Designing a minibinder for a Bacteroidota 4'-phosphopantetheinyl transferase domain-containing protein

The binder covers a surface of helices, loops and short stretches of strand, where charged side chains lie beside nonpolar and aromatic ones. This surface belongs to the target, a 4'-phosphopantetheinyl transferase domain-containing protein from Bacteroidota. Every structure and binding outcome here is computed rather than measured.

Target sequence: MKQPVGKTKMPIPENIIIKDGIVGIFKMAESLEELEKRYIGLFHEVPPVDDFQHDRRKKEWLSVRLLIAELIGTDFSISYSGDGSPQLNHPDYHFISISHSAMYAAVYLHKNKKVGLDIESLNRKFSMIEKKYLSENELEQVNEHPVLRAVFWGAKEAVFKWAGREGVDFRKQIRIENVELDKSNNICAVFNHQSEQTINLQYRIFDGHVLVFTL

Starting binder, 70 residues: MWDIDIEKKNGRLIFIADPADEPERTIREAIERLGRDPDVRVSRRPDGRVQMEGDDDEVDAVLEAVEELQ

Folding the sequences together gives this model.
């Protein structure tokens, strides 16, 4: 069996069920026209995406709504707070975190607590910024390993979204404890804002991407 | 080497640089070299530092081009 160029590392994960929460992933392989057709079929309205300048923005908007509909049905709406973070209106699921890459949209829905989620391509280089989100100890741990680099960034992004605060210094205020890729997919993070809070996370690696989410 | 910082707003990466080494000129040259119009905003902060804000991948593309100019 021939392997394609740029080997697929793992299959796309199924939905991840967490107590009172659901994490879902949507591959954005369809054209804008196909996504619009699916949206109209499910929501019975024209999607309000004409104001976006870029087709990628339209696809992201549609894919997120289609994904949520697959997870919890169509009886929801999303609004955005002043800082740009999404807020979910739904009878049972009241919290949402959204992330996307060029190929995937991902959402984390939760009934009763704030959550954070991030998806990253393993091809991301983090040019010029690695020393600004990683402490010296974290730089030594990562040791330029592309998977660890992405896991550490994704974990800090997820913590940042979970915290819901602006102006978080990833290097100084979010510390990722040791991550051993061959041993477990668990992450322990410490967020330092006035006091220290411990946050547990998990990650998944698939199709040249890493997904990190709070527990 | 520029004296830099980063910040995150929901969905946006903010790259911040001390003006001493003229980072705004280099950033704008890097944007021109991309051959496309990246969805980033370059501006001055109240404290005089230069900032570039956009989606992570857009900011990364510009910064990669900045490294090539240096």
């Amino acid at each position: 069996m021939k392997q394609p160029v740029g080997k697929t590392k793992m299959p796309i994960p199924e939905n991840i069920i967490i107590k009172d929460g659901i994490v879902g992933i949507f591959k954005m392989a369809e054209s804008l026209e196909e996504l619009e057709k699916r949206y109209i079929g499910l929501f019975h309205e024209v999607p309000p995406v004409d104001d976006f300048q870029h087709d990628r923005r339209k696809k992201e908007w549609l894919s997120v709504r289609l994904l949520i509909a697959e997870l919890i049905g169509t009886d929801f709406s999303i609004s955005y707070s002043g800082d740009g973070s999404p807020q979910l209106n739904h009878p049972d699921y009241h919290f949402i975190s959204i992330s996307h890459s060029a190929m995937y949209a991902a959402v984390y829905l939760h009934k009763n607590k704030k959550v954070g989620l991030d998806i990253e391509s393993l091809n991301r280089k983090f040019s010029m910024i690695e020393k600004k989100y990683l402490s010296e100890n974290e730089l030594e741990q990562v040791n330029e390993h592309p998977v660890l680099r992405a896991v550490f960034w994704g974990a800090k992004e997820a913590v940042f979204k979970w915290a819901g605060r602006e102006g978080v210094d990833f290097r100084k205020q979010i510390r990722i404890e040791n991550v051993e890729l061959d041993k477990s997919n668990n992450i322990c993070a410490v967020f330092n804002h006035q006091s220290e809070q411990t946050i547990n996370l998990q990650y998944r690696i698939f199709d040249g991407h890493v997904l990190v989410f709070t527990l | 080497m520029w004296d830099i910082d980063i910040e995150k707003k929901n969905g946006r990466l903010i790259f911040i640089a001390d003006p001493a080494d003229e980072p705004e000129r280099t950033i704008r040259e890097a944007i021109e070299r991309l051959g496309r119009d990246p969805d980033v905003r370059v501006s001055r902060r109240p404290d005089g530092r230069v900032q570039m804000e956009g989606d992570d991948d857009e900011v990364d593309a510009v910064l990669e081009a900045v490294e090539e100019l240096q």

Each trial alters the incumbent, the best design so far. Substituted residues always belong to the binder.

Trial 1. Binder K9 grazes target F160, and helical D60 forms a salt bridge with target R124. Is K9→M + D60→Y a gain-of-affinity change? Prediction: No, modelled affinity falls. Y60 lies against target R124, I129 and W153 and hydrogen-bonds to W153 and E157, but binder D56 loses its own bridge to R124. The bulky ring may displace useful contacts, though M9 could also be responsible.

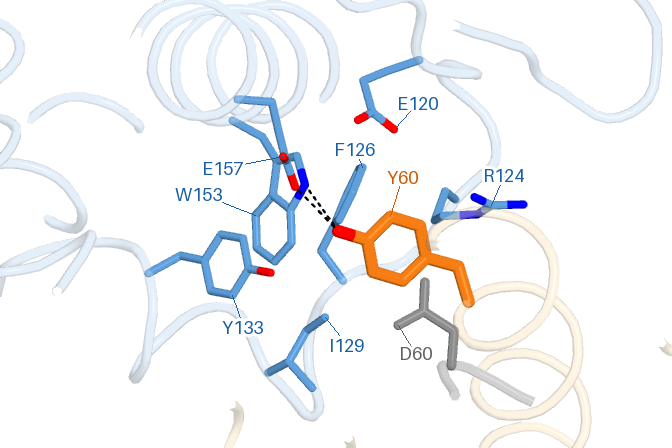
D60→Y near target R124, I129, W153 and E157, with the old side chain gray, the new one orange and target residues blue. Throughout, dashed lines are the polar contacts of just the one model drawn; the discussion ignores those that don't recur across predictions.

Trial 2. Binder N10, in a loop, touches target G84 and S85 and hydrogen-bonds to the G84 backbone. Does N10→F make a better, worse or equivalent binder? Prediction: A better binder, which becomes the incumbent. F10 gives up the hydrogen bond but covers target G84, S85, P86 and K161. A broad ring probably suits the surface offered by glycine, proline and the lysine's hydrocarbon stem.

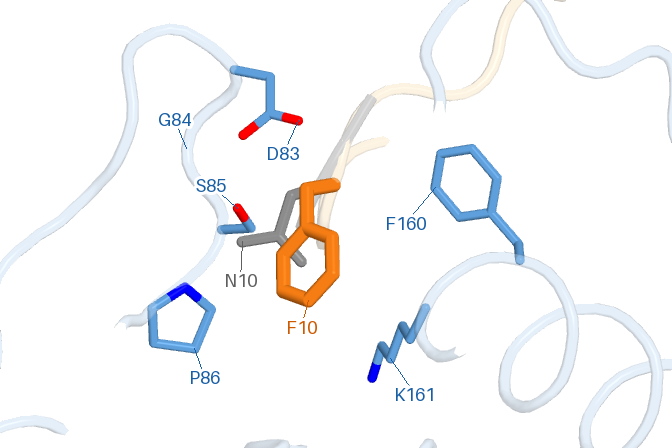
N10→F beside target G84, S85, P86 and K161.

Trial 3. Helical D56 touches target W153 near the acidic E120 and E157, while binder D60 pairs with target R124. How does D56→N + D60→A compare with the incumbent? Prediction: It probably outperforms it, and both substitutions are kept. N56 hydrogen-bonds to target E157, A60 fits against target R124 and F126, and binder D57 now pairs with R124. Relief of charge repulsion is a plausible reason, though neither substitution is tested alone.

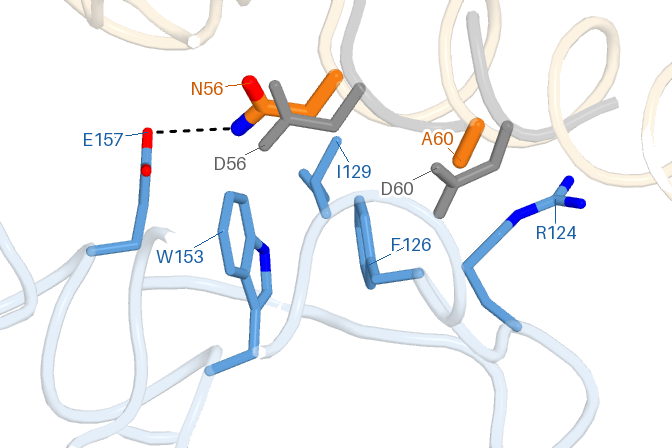
D56→N + D60→A among target R124, F126, W153 and E157.

Trial 4. Binder F10 covers target G84 to P86 and K161, and F15, on the second strand, rests on target M128 and I129. How does F10→N + F15→I alter recognition of the target? Prediction: Recognition worsens greatly. N10 regains the bond to target G84 but loses P86 and K161, while I15 keeps only target I129. Reduced nonpolar coverage at either site could explain the drop.

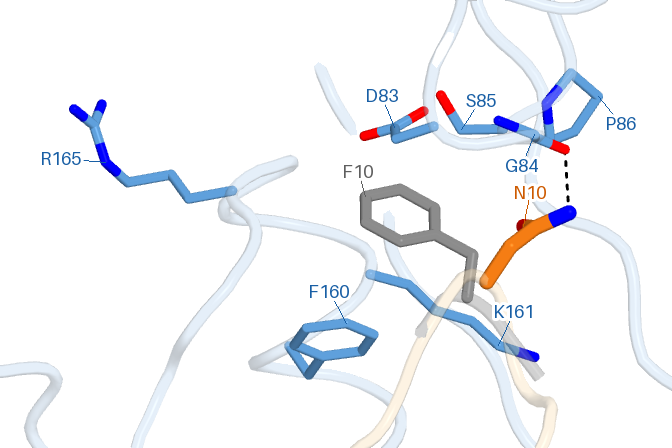
F10→N beside target G84, S85, P86 and K161.

Trial 5. Helical E64 forms a salt bridge with target R124 and a hydrogen bond to the backbone of target K125. Does E64→W reduce binding? Prediction: Yes, computed binding weakens. W64 leans on target K125 but makes neither polar interaction, and its ring apparently cannot compensate.

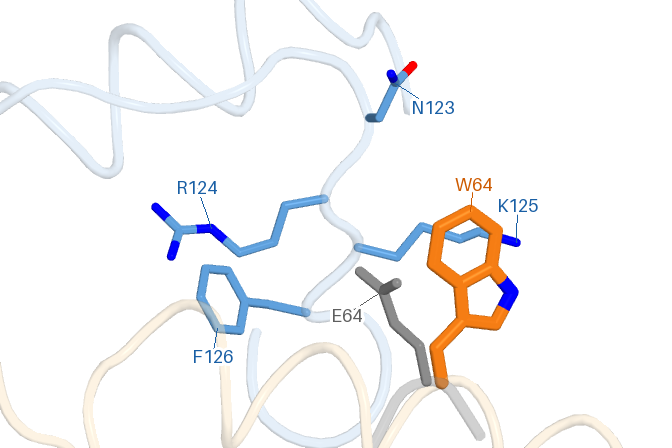
E64→W beside target R124 and K125.

Trial 6. Helical A61 only brushes target R124. Is A61→L a gain-of-affinity substitution? Prediction: No, expected affinity is about the same, so A61 stays. Leucine also scarcely reaches that arginine, suggesting that this position contributes little to the interface.

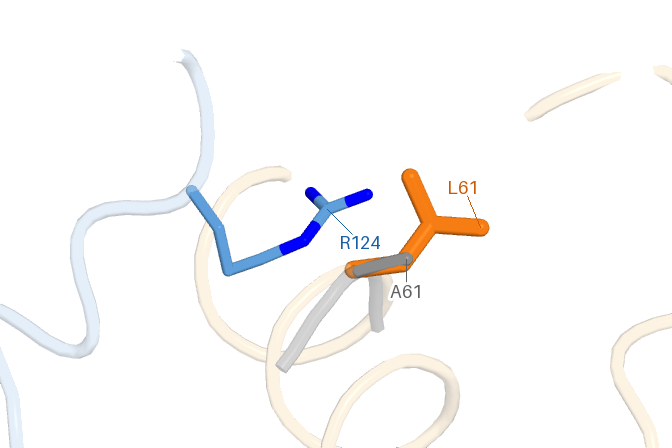
A61→L near target R124.

Trial 7. Binder D55, on the fourth strand, sits near the like-charged target E60, and helical E58 pairs with target R56. Does D55→E + E58→Q make a better, worse or equivalent binder? Prediction: A better binder, and the new incumbent. E55 bridges to target R56 and R57, although still near E60, and Q58 rests against R56. Glutamate's longer reach may help, but the gain belongs to the pair.

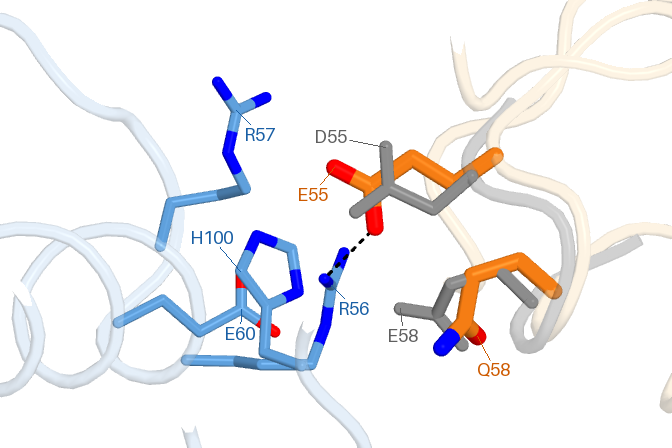
D55→E + E58→Q with target R56, R57, E60 and H100.

Trial 8. Binder K9 skims target F160, while F10 lies over the patch around target P86. How does K9→R + F10→D compare with the incumbent? Prediction: It probably underperforms by a wide margin. R9 makes only glancing contacts, and D10 retains target S85 and K161 but loses G84 and P86. A small charged group seems a poor replacement for the ring, though R9 may contribute.

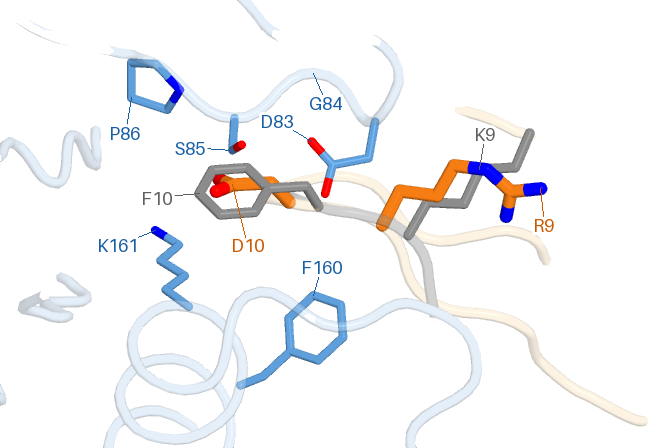
K9→R + F10→D near target D83 to P86, F160 and K161.

Trial 9. Binder L13, on the second strand, contacts target I129, and Q58 meets target R56. How does L13→A + Q58→Y alter recognition? Prediction: Recognition worsens sharply. No reliable binding arrangement emerges, so new contacts cannot be assigned. Alanine might remove nonpolar support, or tyrosine might crowd the interface.

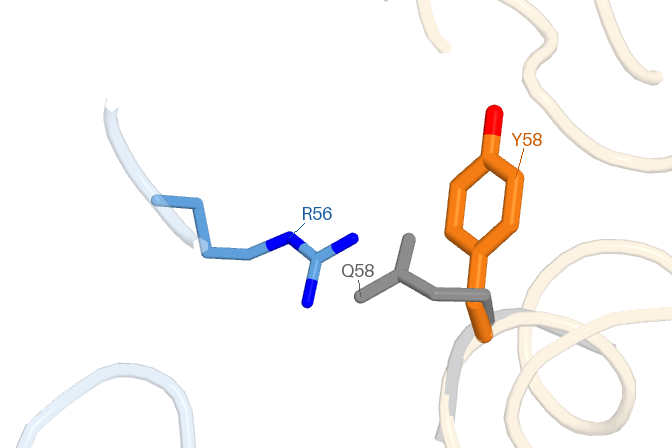
Q58→Y near target R56, with the variant laid onto the earlier design's pose.

Trial 10. Binder F10 spans target G84 to P86 and K161, and Q58 touches target R56. Does F10→D + Q58→E reduce binding? Prediction: Yes, modelled binding falls steeply. E58 bridges to target R56 and D10 makes a backbone hydrogen bond with target D83, but binder K8 and N56 both lose contact with target W153. As in trial 8, removing the ring is the likely cost.

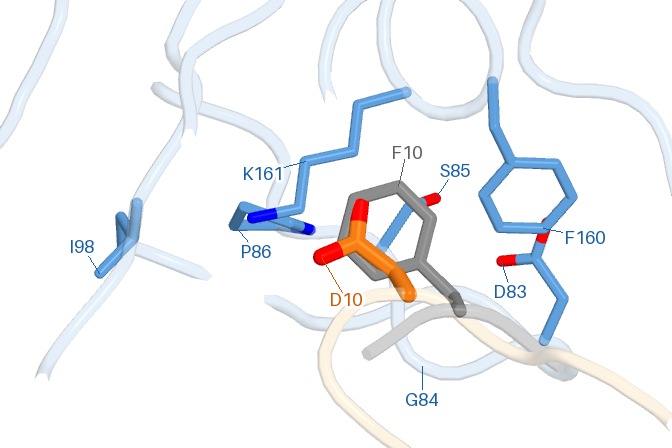
F10→D near target D83, S85, P86 and K161.

Trial 11. Binder D37, in a loop, touches target H54, while E64 bonds to target R124 and the K125 backbone. Is D37→A + E64→M a gain-of-affinity change? Prediction: No, computed affinity declines. A37 hardly reaches the histidine, and M64 touches the arginine without pairing with its charge. Either loss could matter.

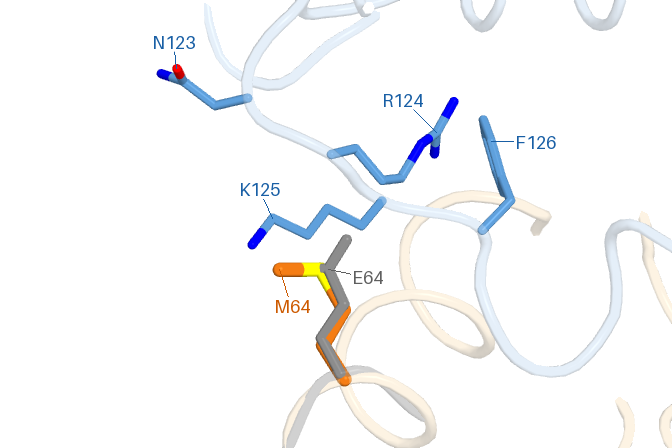
E64→M beside target R124 and K125.

Trial 12. Binder D37 rests against target H54. Does D37→A alone make a better, worse or equivalent binder? Prediction: A worse binder. A37 makes a backbone hydrogen bond to that histidine but no longer nestles against it, suggesting that the aspartate side chain is useful here.

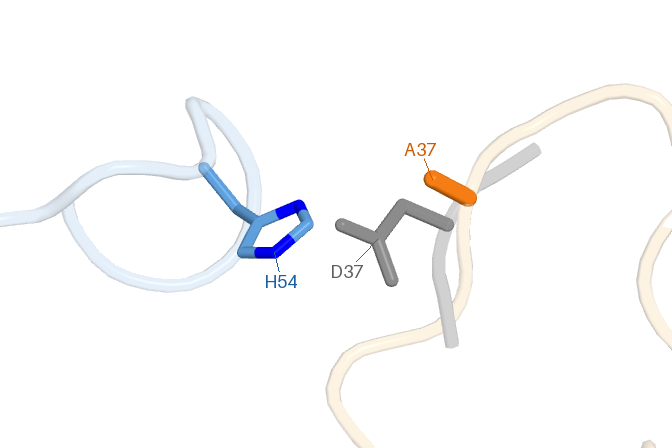
D37→A beside target H54.

Trial 13. Binder K9, on the first strand, has only a marginal contact with target F160. How does K9→Y compare with the incumbent? Prediction: It probably falls far short. The variant cannot be placed on the target with confidence, and lysine's slight contact does not explain so large an effect.

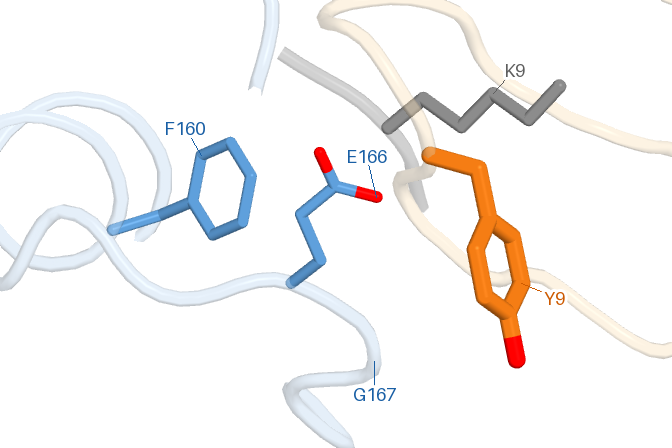
K9→Y near target F160, E166 and G167.

Trial 14. Binder K8 lies against target W153, F160 and F170 and pairs with E157. In a binder loop, D39 touches target H54 and pairs with R57. How does K8→I + D39→F alter recognition? Prediction: Recognition becomes much worse, with no dependable bound arrangement. Neither replacement can form a salt bridge, which plausibly matters, but their effects cannot be separated.

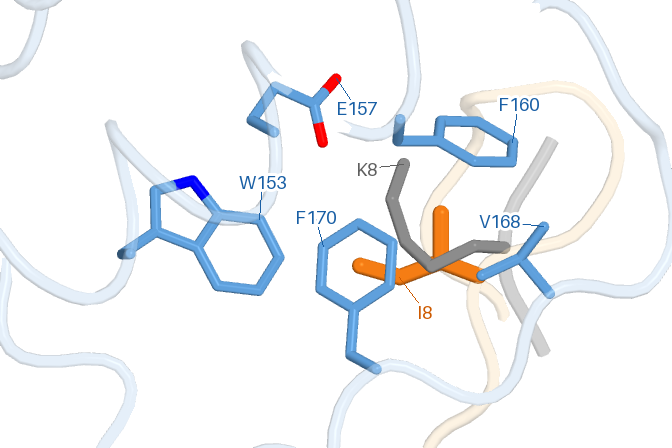
K8→I near target W153, E157, F160 and F170, with the variant laid onto the earlier design's pose.

Trial 15. Binder E55 bridges to target R56 and R57 near E60, and Q58 touches target R56. Does E55→R + Q58→E reduce binding? Prediction: No, expected binding roughly holds, and the incumbent stays. R55 approaches the two like-charged arginines but pairs with target E60, while binder D57 and E58 pair with target R56. This mixed-charge patch appears to accept more than one arrangement.

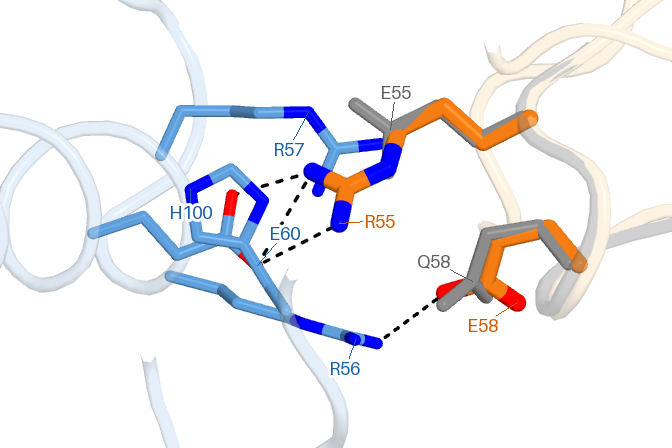
E55→R + Q58→E with target R56, R57, E60 and H100.

Trial 16. Binder F10 contacts target G84, S85, P86 and K161. Is F10→N alone a gain-of-affinity substitution? Prediction: No, modelled affinity drops greatly. N10 touches only target D83, and binder K8 loses contact with target W153. This isolates the value of the phenylalanine, which may also help seat the neighbouring strand.

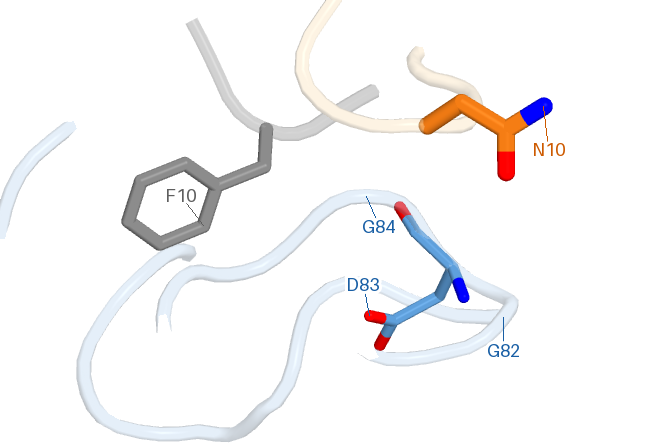
F10→N near target G82, D83 and G84, with the old binder laid onto the new pose.

The best design is the incumbent from trial 7, carrying N10→F + D55→E + D56→N + E58→Q + D60→A. It is predicted to bind far better than the starting design, with a confidently modelled interface.

Final sequence: MWDIDIEKKFGRLIFIADPADEPERTIREAIERLGRDPDVRVSRRPDGRVQMEGENDQVAAVLEAVEELQ

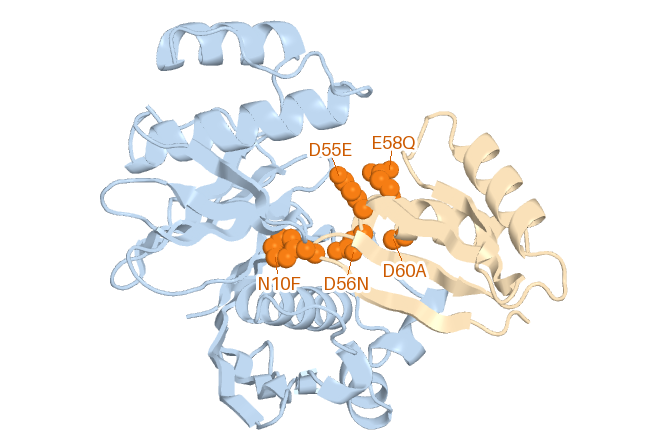
The final complex, with the target pale blue, the binder pale orange and side chains that differ from the start as orange spheres.

The predictions favor a binder with phenylalanine at position 10, covering target G84 to P86 and K161. Nonpolar binder residues W2, I4, I6, L13, F15, L63 and V66 cover the region of target M128 and I129, while binder K8 reaches target E157 among aromatic rings, although none of these is tested alone. Neutral N56 together with small A60 suits the surface between target E157 and R124.

The predictions also favor keeping binder D37 by target H54 and binder E64 by target R124, with acidic partners for the patch at target R56 and R57, where binder positions 55 and 58 allow some choice. They disfavor asparagine or aspartate at binder position 10, tyrosine at 9, alanine at 37 and tryptophan at 64.